# Mutating a nanobody against a DUF1292 protein

The target is a DUF1292 domain-containing protein from Negativicutes, possibly one domain of it: MKVRYIGPNQGVDAFTSNKIYAVVGVKVPWIKIIDDSGEDYVYLINEPRLLDSEVSGKFEIVEDDENGTLKKAFDEAKKWANPN

The starting binder is a 125-residue nanobody: QVQLQESGGGLVQAGGSLRLSCAASGRTDSIALMGWFRQAPGKEREFVATIIWKTGSTYYTDSVKGRFTISRDNAKNTVYLQMNSLKPDDTAVYYCAASTRYRFRLGGSSPDEYWGQGTQVTVSS

The two are predicted to dock like this:
Amino acid sequence: MKVRYIGPNQGVDAFTSNKIYAVVGVKVPWIKIIDDSGEDYVYLINEPRLLDSEVSGKFEIVEDDENGTLKKAFDEAKKWANPN
Amino acid sequence: QVQLQESGGGLVQAGGSLRLSCAASGRTDSIALMGWFRQAPGKEREFVATIIWKTGSTYYTDSVKGRFTISRDNAKNTVYLQMNSLKPDDTAVYYCAASTRYRFRLGGSSPDEYWGQGTQVTVSS
């Protein structure tokens, strides 16, 4: 499973704009990614906010598994995207 | 460096309510996320609720949604977990956590993360 980060560059140890990252786990609202640090971290699917950023980036699904695990998780996370 | 102190745990009957508090001190201006995790005997630590410090946006695990509310008091650098309609399955040690980045490392520790010592919540049937 793989996602692309869409947003500004966020330091040397988090995300690079348009770079593709391996997804190693999913448990809504969290997605576990091997980021630029080389370590596995969980990030909020809807709010991949990074250091000192007031603007949230987003994840784009590049590669899913045969069960659609990422698609299901992203769809479920949209139900949690409430303005309140 | 951030220090976290939980309070408010205890013994309560099913259907009851408790309010947990977590006071943050030290370099609290660097906090991006705060939240609550819990660990029941013989189980792995699990996510309960988190709040984005700057925006106040909240997220919950499914099993507590509608029953638990995370909130913050910016003036006191404190987060709360209001737990209503408690069930025996909610029995656990509840940990406050803070991260200076918008991420956690659930399977280990990270230099970004700070954890409290935990407070016991016991829900009797």
């Amino acid at each position: 499973m793989k996602v692309r980060y869409i947003g500004p560059n966020q330091g040397v140890d988090a995300f690079t704009s348009n770079k593709i990252y391996a997804v190693v786990g999913v448990k809504v609202p969290w997605i576990k990614i091997i980021d630029d640090s080389g370590e596995d971290y969980v990030y909020l699917i809807n709010e991949p906010r990074l250091l000192d950023s007031e603007v949230s980036g987003k994840f784009e699904i590049v590669e899913d598994d045969e069960n659609g695990t990422l698609k299901k998780a992203f769809d479920e996370a949209k139900k949690w995207a409430n303005p309140n | 460096q951030v220090q976290l102190q939980e309070s408010g745990g205890g013994l309560v009957q099913a259907g009851g309510s408790l309010r947990l508090s977590c006071a943050a001190s030290g370099r609290t201006d660097s906090i991006a996320l705060m939240g609550w995790f819990r660990q029941a005997p013989g189980k792995e630590r699990e996510f309960v609720a988190t709040i984005i410090w700057k925006t106040g946006s909240t997220y919950y695990t499914d099993s507590v949604k509608g029953r638990f509310t995370i909130s913050r008091d910016n003036a006191k650098n404190t987060v709360y977990l209001q737990m209503n309609s408690l069930k025996p399955d909610d029995t656990a040690v509840y940990y406050c956590a803070a991260s200076t980045r918008y991420r956690f490392r659930l399977g280990g520790s990270s230099p970004d993360e700070y954890w409290g010592q935990g407070t016991q919540v016991t829900v009797s049937s």

Numbering runs sequentially along each chain, not by an antibody scheme. All structures and binding outcomes here are computed, not measured.

The site combines a hydrophobic surface (target Pro29, Trp30, Val42 and Leu44), an acidic patch (Asp13, Asp35, Glu39 and Asp40) beside Tyr41 and Tyr43, and a loop around Leu50. The nanobody lays CDR3 along the strand containing Val42, while CDR2 and the framework cover Pro29 and Trp30. Each mutant is made from the running best and compared with it.

## Mutant 1: S57A/L106P

Binder Ser57 in CDR2 has no steady target contact, and Leu106 in CDR3 packs against target Val42. Predicted affinity is essentially unchanged, so the starting design stays. Ala57 makes no contact either, and Pro106 only grazes Val42, which suggests that the leucine's packing contributes little.

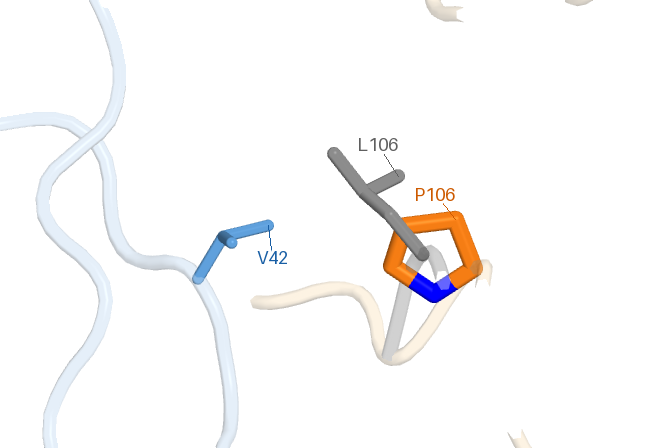
L106P beside target Val42, with the old side chain in gray, the new one in orange and the target in blue. Here and below, any dashes link polar atoms that lie close in one sampled model; the description keeps to bonds found in a majority of the models.

## Mutant 2: T55N/F104Q

Binder Thr55 in CDR2 makes no lasting contact. Phe104 in CDR3 rests on target Trp30 and forms a backbone hydrogen bond with Val42. The calculation strongly disfavors the pair and finds no reliable binding mode. Replacing a ring with a polar amide beside Trp30 is the likelier cause, although the two mutations are not separated.

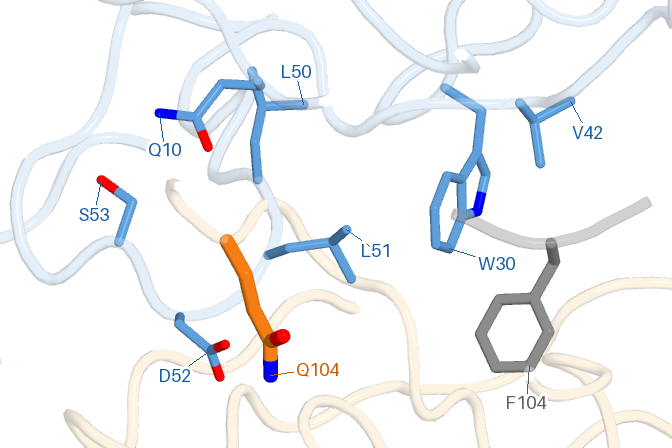
F104Q with target residues including Trp30, Val42 and Leu51.

## Mutant 3: S57R/F104Y

Binder Ser57 is free of the target, while Phe104 lies against target Trp30 and Val42. The modelled interaction gets stronger, and this becomes the running best. Arg57 reaches target Glu47 to form a salt bridge, and Tyr104 keeps both the ring packing and the backbone bond. The new charge pair is a plausible source of the gain, but neither mutation is tested alone.

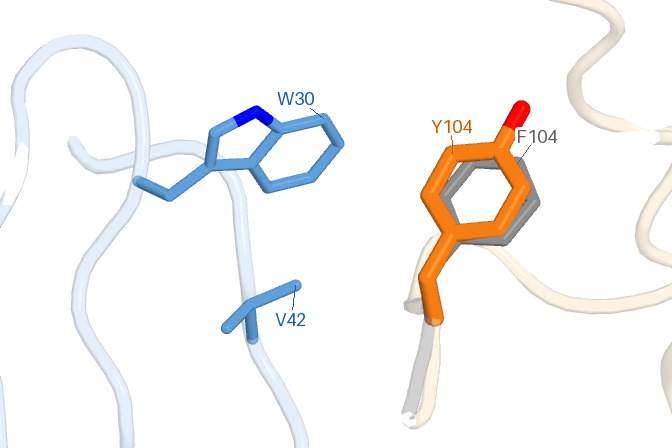
F104Y with target Trp30 and Val42.

## Mutant 4: R101P/Y102L

In the running best, CDR3 residue Arg101 packs on target Leu50. Tyr102 lies along the target loop from Arg49 to Asp52 and hydrogen-bonds to Asp52. Predicted affinity decreases sharply, with no dependable pose. Proline may distort the CDR3 backbone, and branched leucine may fit the target loop poorly.

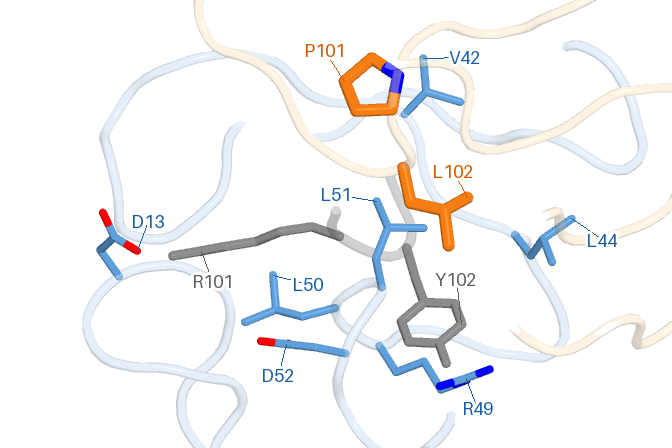
R101P/Y102L with target residues including Asp13, Arg49, Leu50 and Asp52.

## Mutant 5: Y104E/R105Y

Binder Tyr104 contacts target Trp30 and Val42. Its CDR3 neighbor Arg105 packs on target Glu39 and Tyr41 and forms salt bridges with Glu39 and Asp40. By the model, this mutant is much less likely to bind.

The pose shifts: both new residues land at target Leu51, with Glu104 close to the like-charged Asp52. Binder Phe47 and Thr50 leave target Trp30, and new packing elsewhere does not compensate. Losing a ring and a positive charge together probably unseats CDR3.

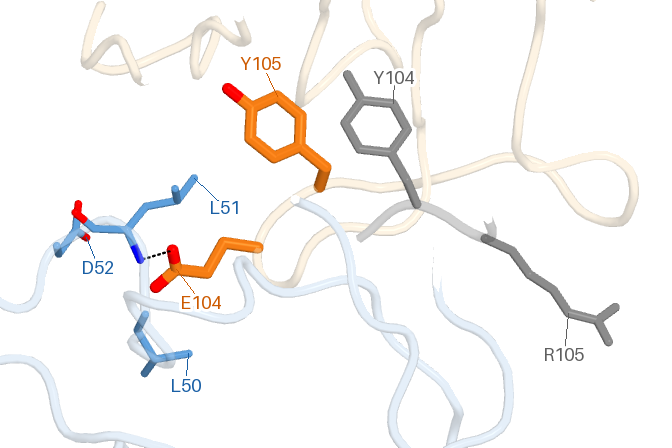
Y104E/R105Y with target Leu50, Leu51 and Asp52.

## Mutant 6: R101N

This mutation shortens and neutralizes binder Arg101, which packs on target Leu50. The predicted effect is negative. Asn101 still touches Leu50, but binder Arg103 loses its hydrogen bond to the backbone of target Asp13. Arg101 may help position its neighbor, and its charge may suit this acidic region.

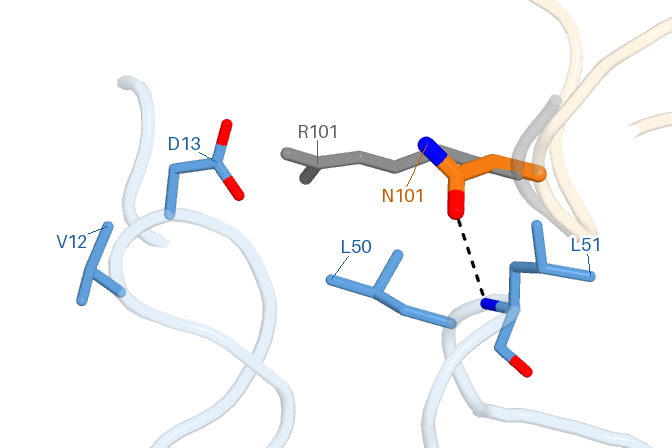
R101N with target Val12, Asp13, Leu50 and Leu51.

## Mutant 7: L33H/T55I

Binder Leu33 in CDR1 now only brushes target Trp30, and Thr55 is in marginal contact with target Arg49. The modelled interaction gets weaker. His33 remains at the edge of Trp30, and Ile55 finds no steady partner. Binder Tyr102 gains a hydrogen bond to Arg49, but binder Thr50 stops packing on Trp30, so poorer coverage of the tryptophan may explain the decline.

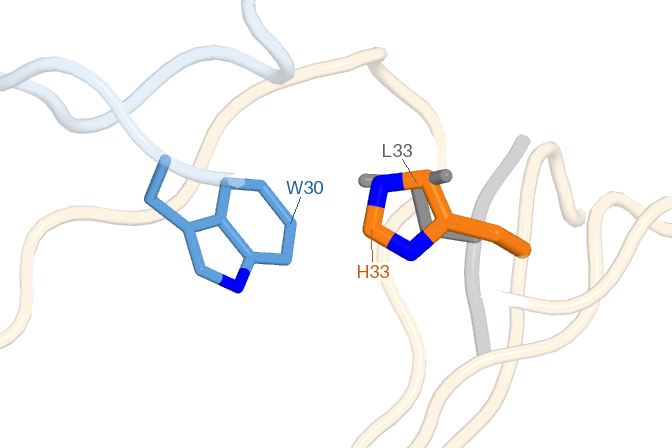
L33H beside target Trp30.

## Mutant 8: Y59F/Y104T

Binder Tyr59 in CDR2 packs on target Pro29 and Leu44 and hydrogen-bonds to Glu47, while Tyr104 covers target Trp30. The pair is heavily disfavored by the calculation, which cannot place the nanobody with confidence. Phenylalanine lacks the hydroxyl that bonds to Glu47, and threonine is probably too small to replace a ring. Either loss could contribute.

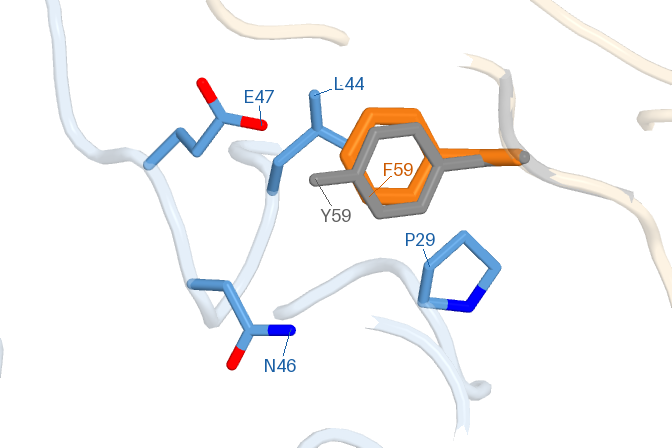
Y59F with target Pro29, Leu44, Asn46 and Glu47.

## Mutant 9: R101I/R103V

Binder Arg101 touches target Leu50. Arg103 forms a salt bridge with target Asp35, hydrogen-bonds to Tyr43 and the Asp13 backbone, and packs on Tyr41 and Tyr43. The predicted effect is strongly negative, and no convincing pose emerges. Short hydrophobic side chains cannot reproduce that polar network, which is the likely problem.

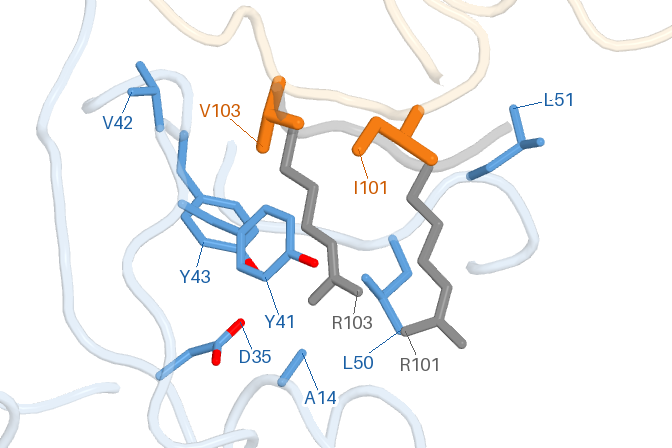
R101I/R103V with target residues including Asp35, Tyr41, Tyr43 and Leu50.

## Mutant 10: Y104N

Only binder Tyr104 changes, the residue that packs on target Trp30 and pairs its backbone with Val42. Predicted affinity falls steeply, and the binding mode becomes uncertain. Here the loss belongs to a single position. Asparagine could in principle make the same backbone bond, so the ring is probably what holds this segment in place.

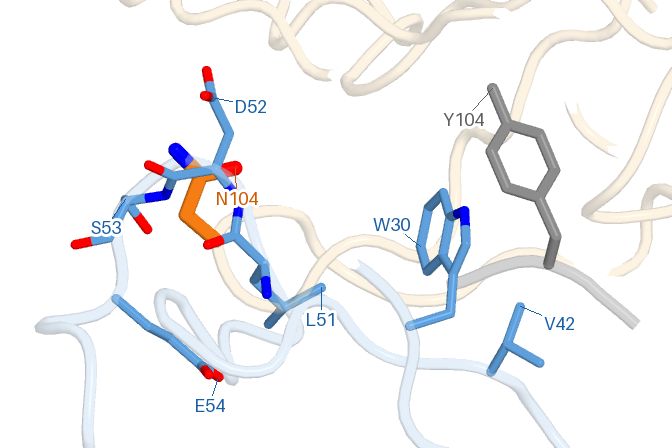
Y104N with target residues including Trp30, Val42 and Asp52.

## Mutant 11: R101P/Y102Q

Binder Arg101 rests on target Leu50, and Tyr102 spans the target loop from Arg49 to Asp52. The model finds this mutant far less likely to bind and settles on no pose. Proline at 101 is shared with mutant 4, making it a suspect, though glutamine may also be too polar for the loop's leucines.

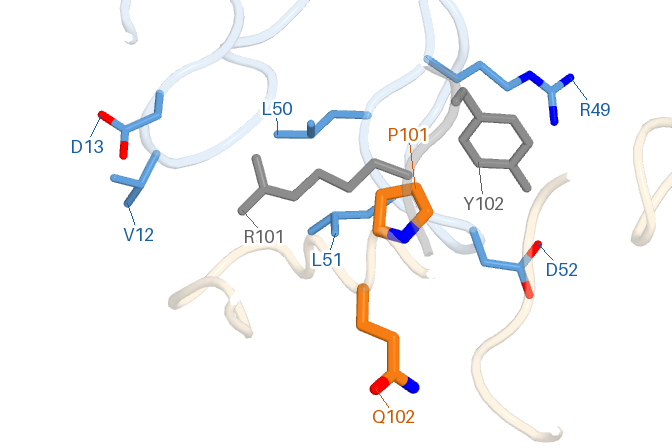
R101P/Y102Q with target residues including Asp13, Arg49, Leu50 and Asp52.

## Mutant 12: Y104Q/L106A

Binder Tyr104 sits against target Trp30, and both it and Leu106 contact target Val42. The modelled interaction gets much weaker, leaving no trustworthy pose. Since mutant 1 tolerated a change at 106 and mutant 10 did not tolerate an amide at 104, the missing ring is the more probable cause.

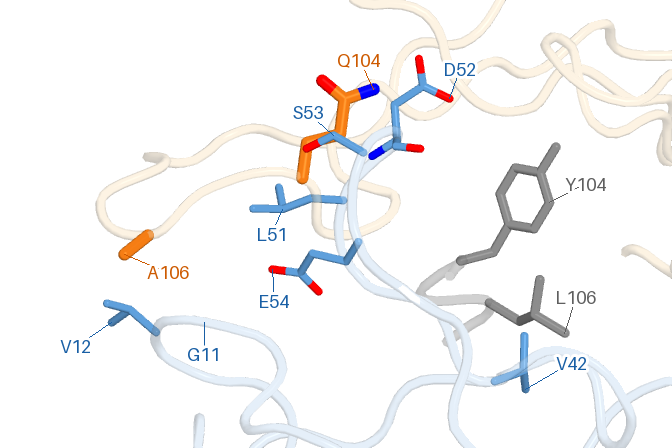
Y104Q/L106A with target residues including Val42, Leu51 and Asp52.

## Mutant 13: Y104F/S110R

Binder Tyr104, on target Trp30, reverts to phenylalanine. Ser110 in CDR3 packs against target Tyr41 and hydrogen-bonds to it. Predicted affinity decreases. Phe104 keeps the tyrosine's contacts, while Arg110 retains a hydrogen bond to Tyr41 and adds a salt bridge with target Glu39, though it no longer packs on Tyr41. These contacts do not clearly explain the decline, and they show that an extra salt bridge need not help.

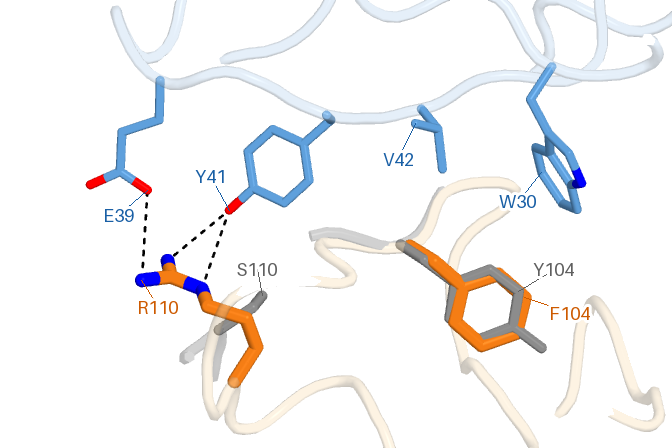
Y104F/S110R with target Trp30, Glu39, Tyr41 and Val42.

## Mutant 14: Y102F/Y104F

Two binder tyrosines lose their hydroxyls: Tyr102, which lines the target loop and hydrogen-bonds to Asp52, and Tyr104, which lies on target Trp30. The predicted effect is about neutral, and the running best stays. Phe102 packs on target Leu44, Arg49 and Asp52 and makes a backbone hydrogen bond with Leu50, while Phe104 preserves the existing contacts. Neither hydroxyl appears essential, which points toward Arg110 as the cost in mutant 13.

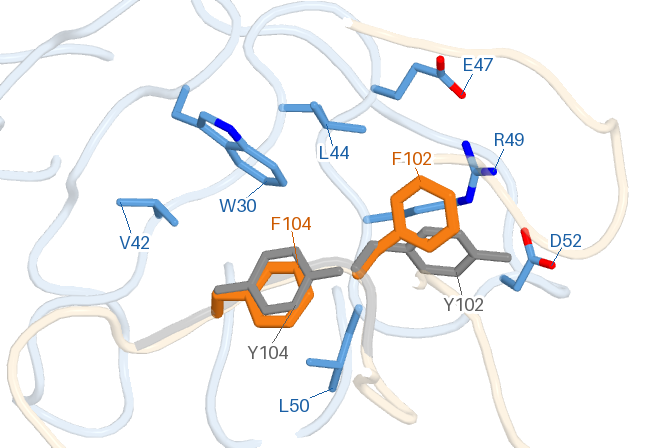
Y102F/Y104F with target residues including Trp30, Val42, Leu44, Leu50 and Asp52.

## Mutant 15: T100A/Y102W

Binder Thr100 in CDR3 has no steady partner, and Tyr102 packs along target Arg49 to Asp52. The calculation strongly disfavors this mutant and yields no credible pose. Tryptophan may be too bulky for the space beside the loop, although Ala100 could also alter the shape of CDR3.

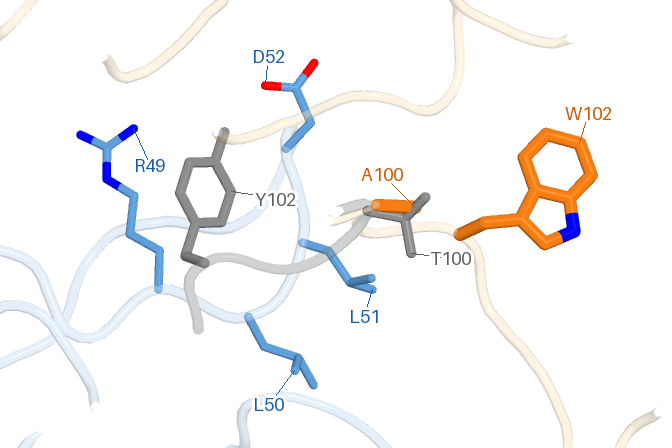
T100A/Y102W with target Arg49, Leu50, Leu51 and Asp52.

## Mutant 16: E113T

Binder Glu113, late in CDR3, makes no persistent contact with the target. Predicted affinity increases, and E113T joins S57R/F104Y in the running best. Thr113 makes no steady contact either, so direct contacts do not explain the gain. Removing a negative charge may ease repulsion from the acidic site, or threonine may favor the bound shape of CDR3.

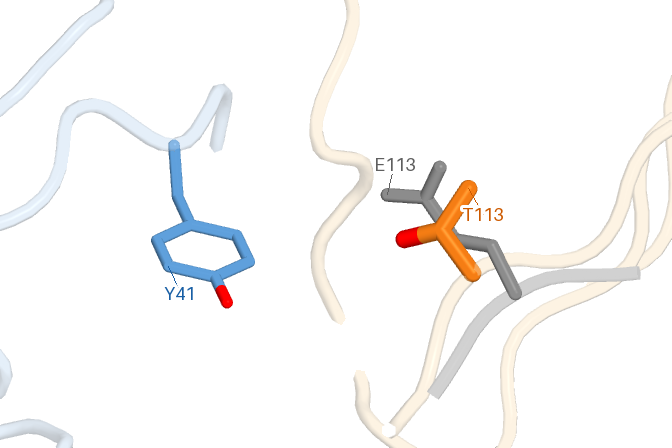
E113T with target Tyr41.

## Mutant 17: T100L/Y102M

In the updated running best, binder Thr100 grazes target Leu51, and Tyr102 packs on target Arg49 and Leu50. The calculation favors the pair, and both mutations are carried forward.

Leu100 still only grazes Leu51, but Met102 packs from Arg49 through Asp52 and forms a backbone hydrogen bond with Leu50. Binder Ala32 and Lys54 gain packing on target Asp52, and Arg101 on Leu50. Flexible, unbranched methionine may let the loop settle closer, though its effect is not separated from that of Leu100.

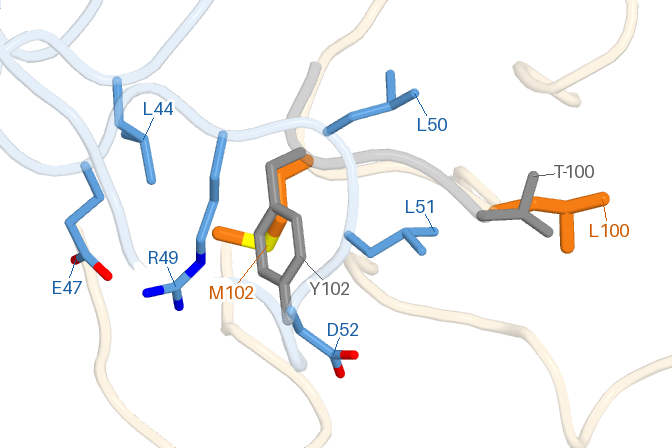
T100L/Y102M with target residues including Arg49, Leu50, Leu51 and Asp52.

## Mutant 18: D112W

Binder Asp112 in CDR3 lies at the fringe of target Tyr41. The modelled interaction gets far weaker, with no well-defined pose, so the mutation is dropped. The slight original contact does not account for this. Tryptophan may crowd the interface, or the aspartate may support the fold of CDR3. Removing a negative charge is evidently not enough in itself.

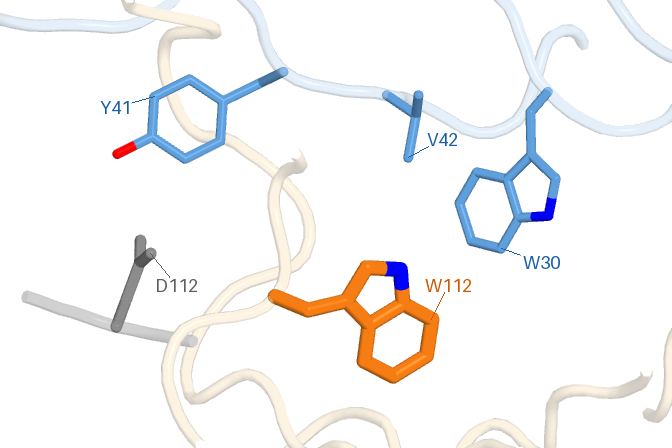
D112W with target Trp30, Tyr41 and Val42.

## The final design

The best design overall is mutant 17, which carries S57R/T100L/Y102M/F104Y/E113T. It has a confidently modelled interface and much higher predicted affinity than the start.

Its sequence is: QVQLQESGGGLVQAGGSLRLSCAASGRTDSIALMGWFRQAPGKEREFVATIIWKTGRTYYTDSVKGRFTISRDNAKNTVYLQMNSLKPDDTAVYYCAASLRMRYRLGGSSPDTYWGQGTQVTVSS

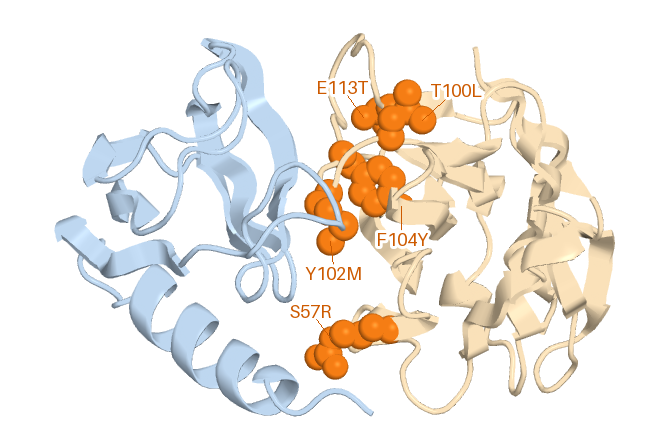
The whole final complex, with the target in pale blue, the binder in pale orange and the side chains that differ from the start as orange spheres.

## What this target wants from a binder

The predictions favor an interface carried by binder positions 101 to 105. Position 104 needs an aromatic ring, tyrosine or phenylalanine, on target Trp30, with its backbone paired to Val42. Arg103 and Arg105 supply long, positive side chains for target Asp13, Asp35, Glu39 and Asp40, although each was replaced only alongside another mutation. Arginine is preferred to asparagine at 101. At 102, the target loop around Leu50 accepts tyrosine or phenylalanine, and the best design pairs methionine there with Leu100.

Around this core, the favored design keeps binder Phe47, Thr50 and Tyr59 over target Pro29 and Trp30. It also has Arg57 facing target Glu47, a small Ser110 against target Tyr41 and a neutral threonine at 113.

The calculations argue most directly against losing the ring at binder position 104 and against tryptophan at 112. With less certainty, because they came in pairs, they also disfavor proline at 101, tryptophan at 102, arginine at 110 and removal of the arginines that face the acidic patch.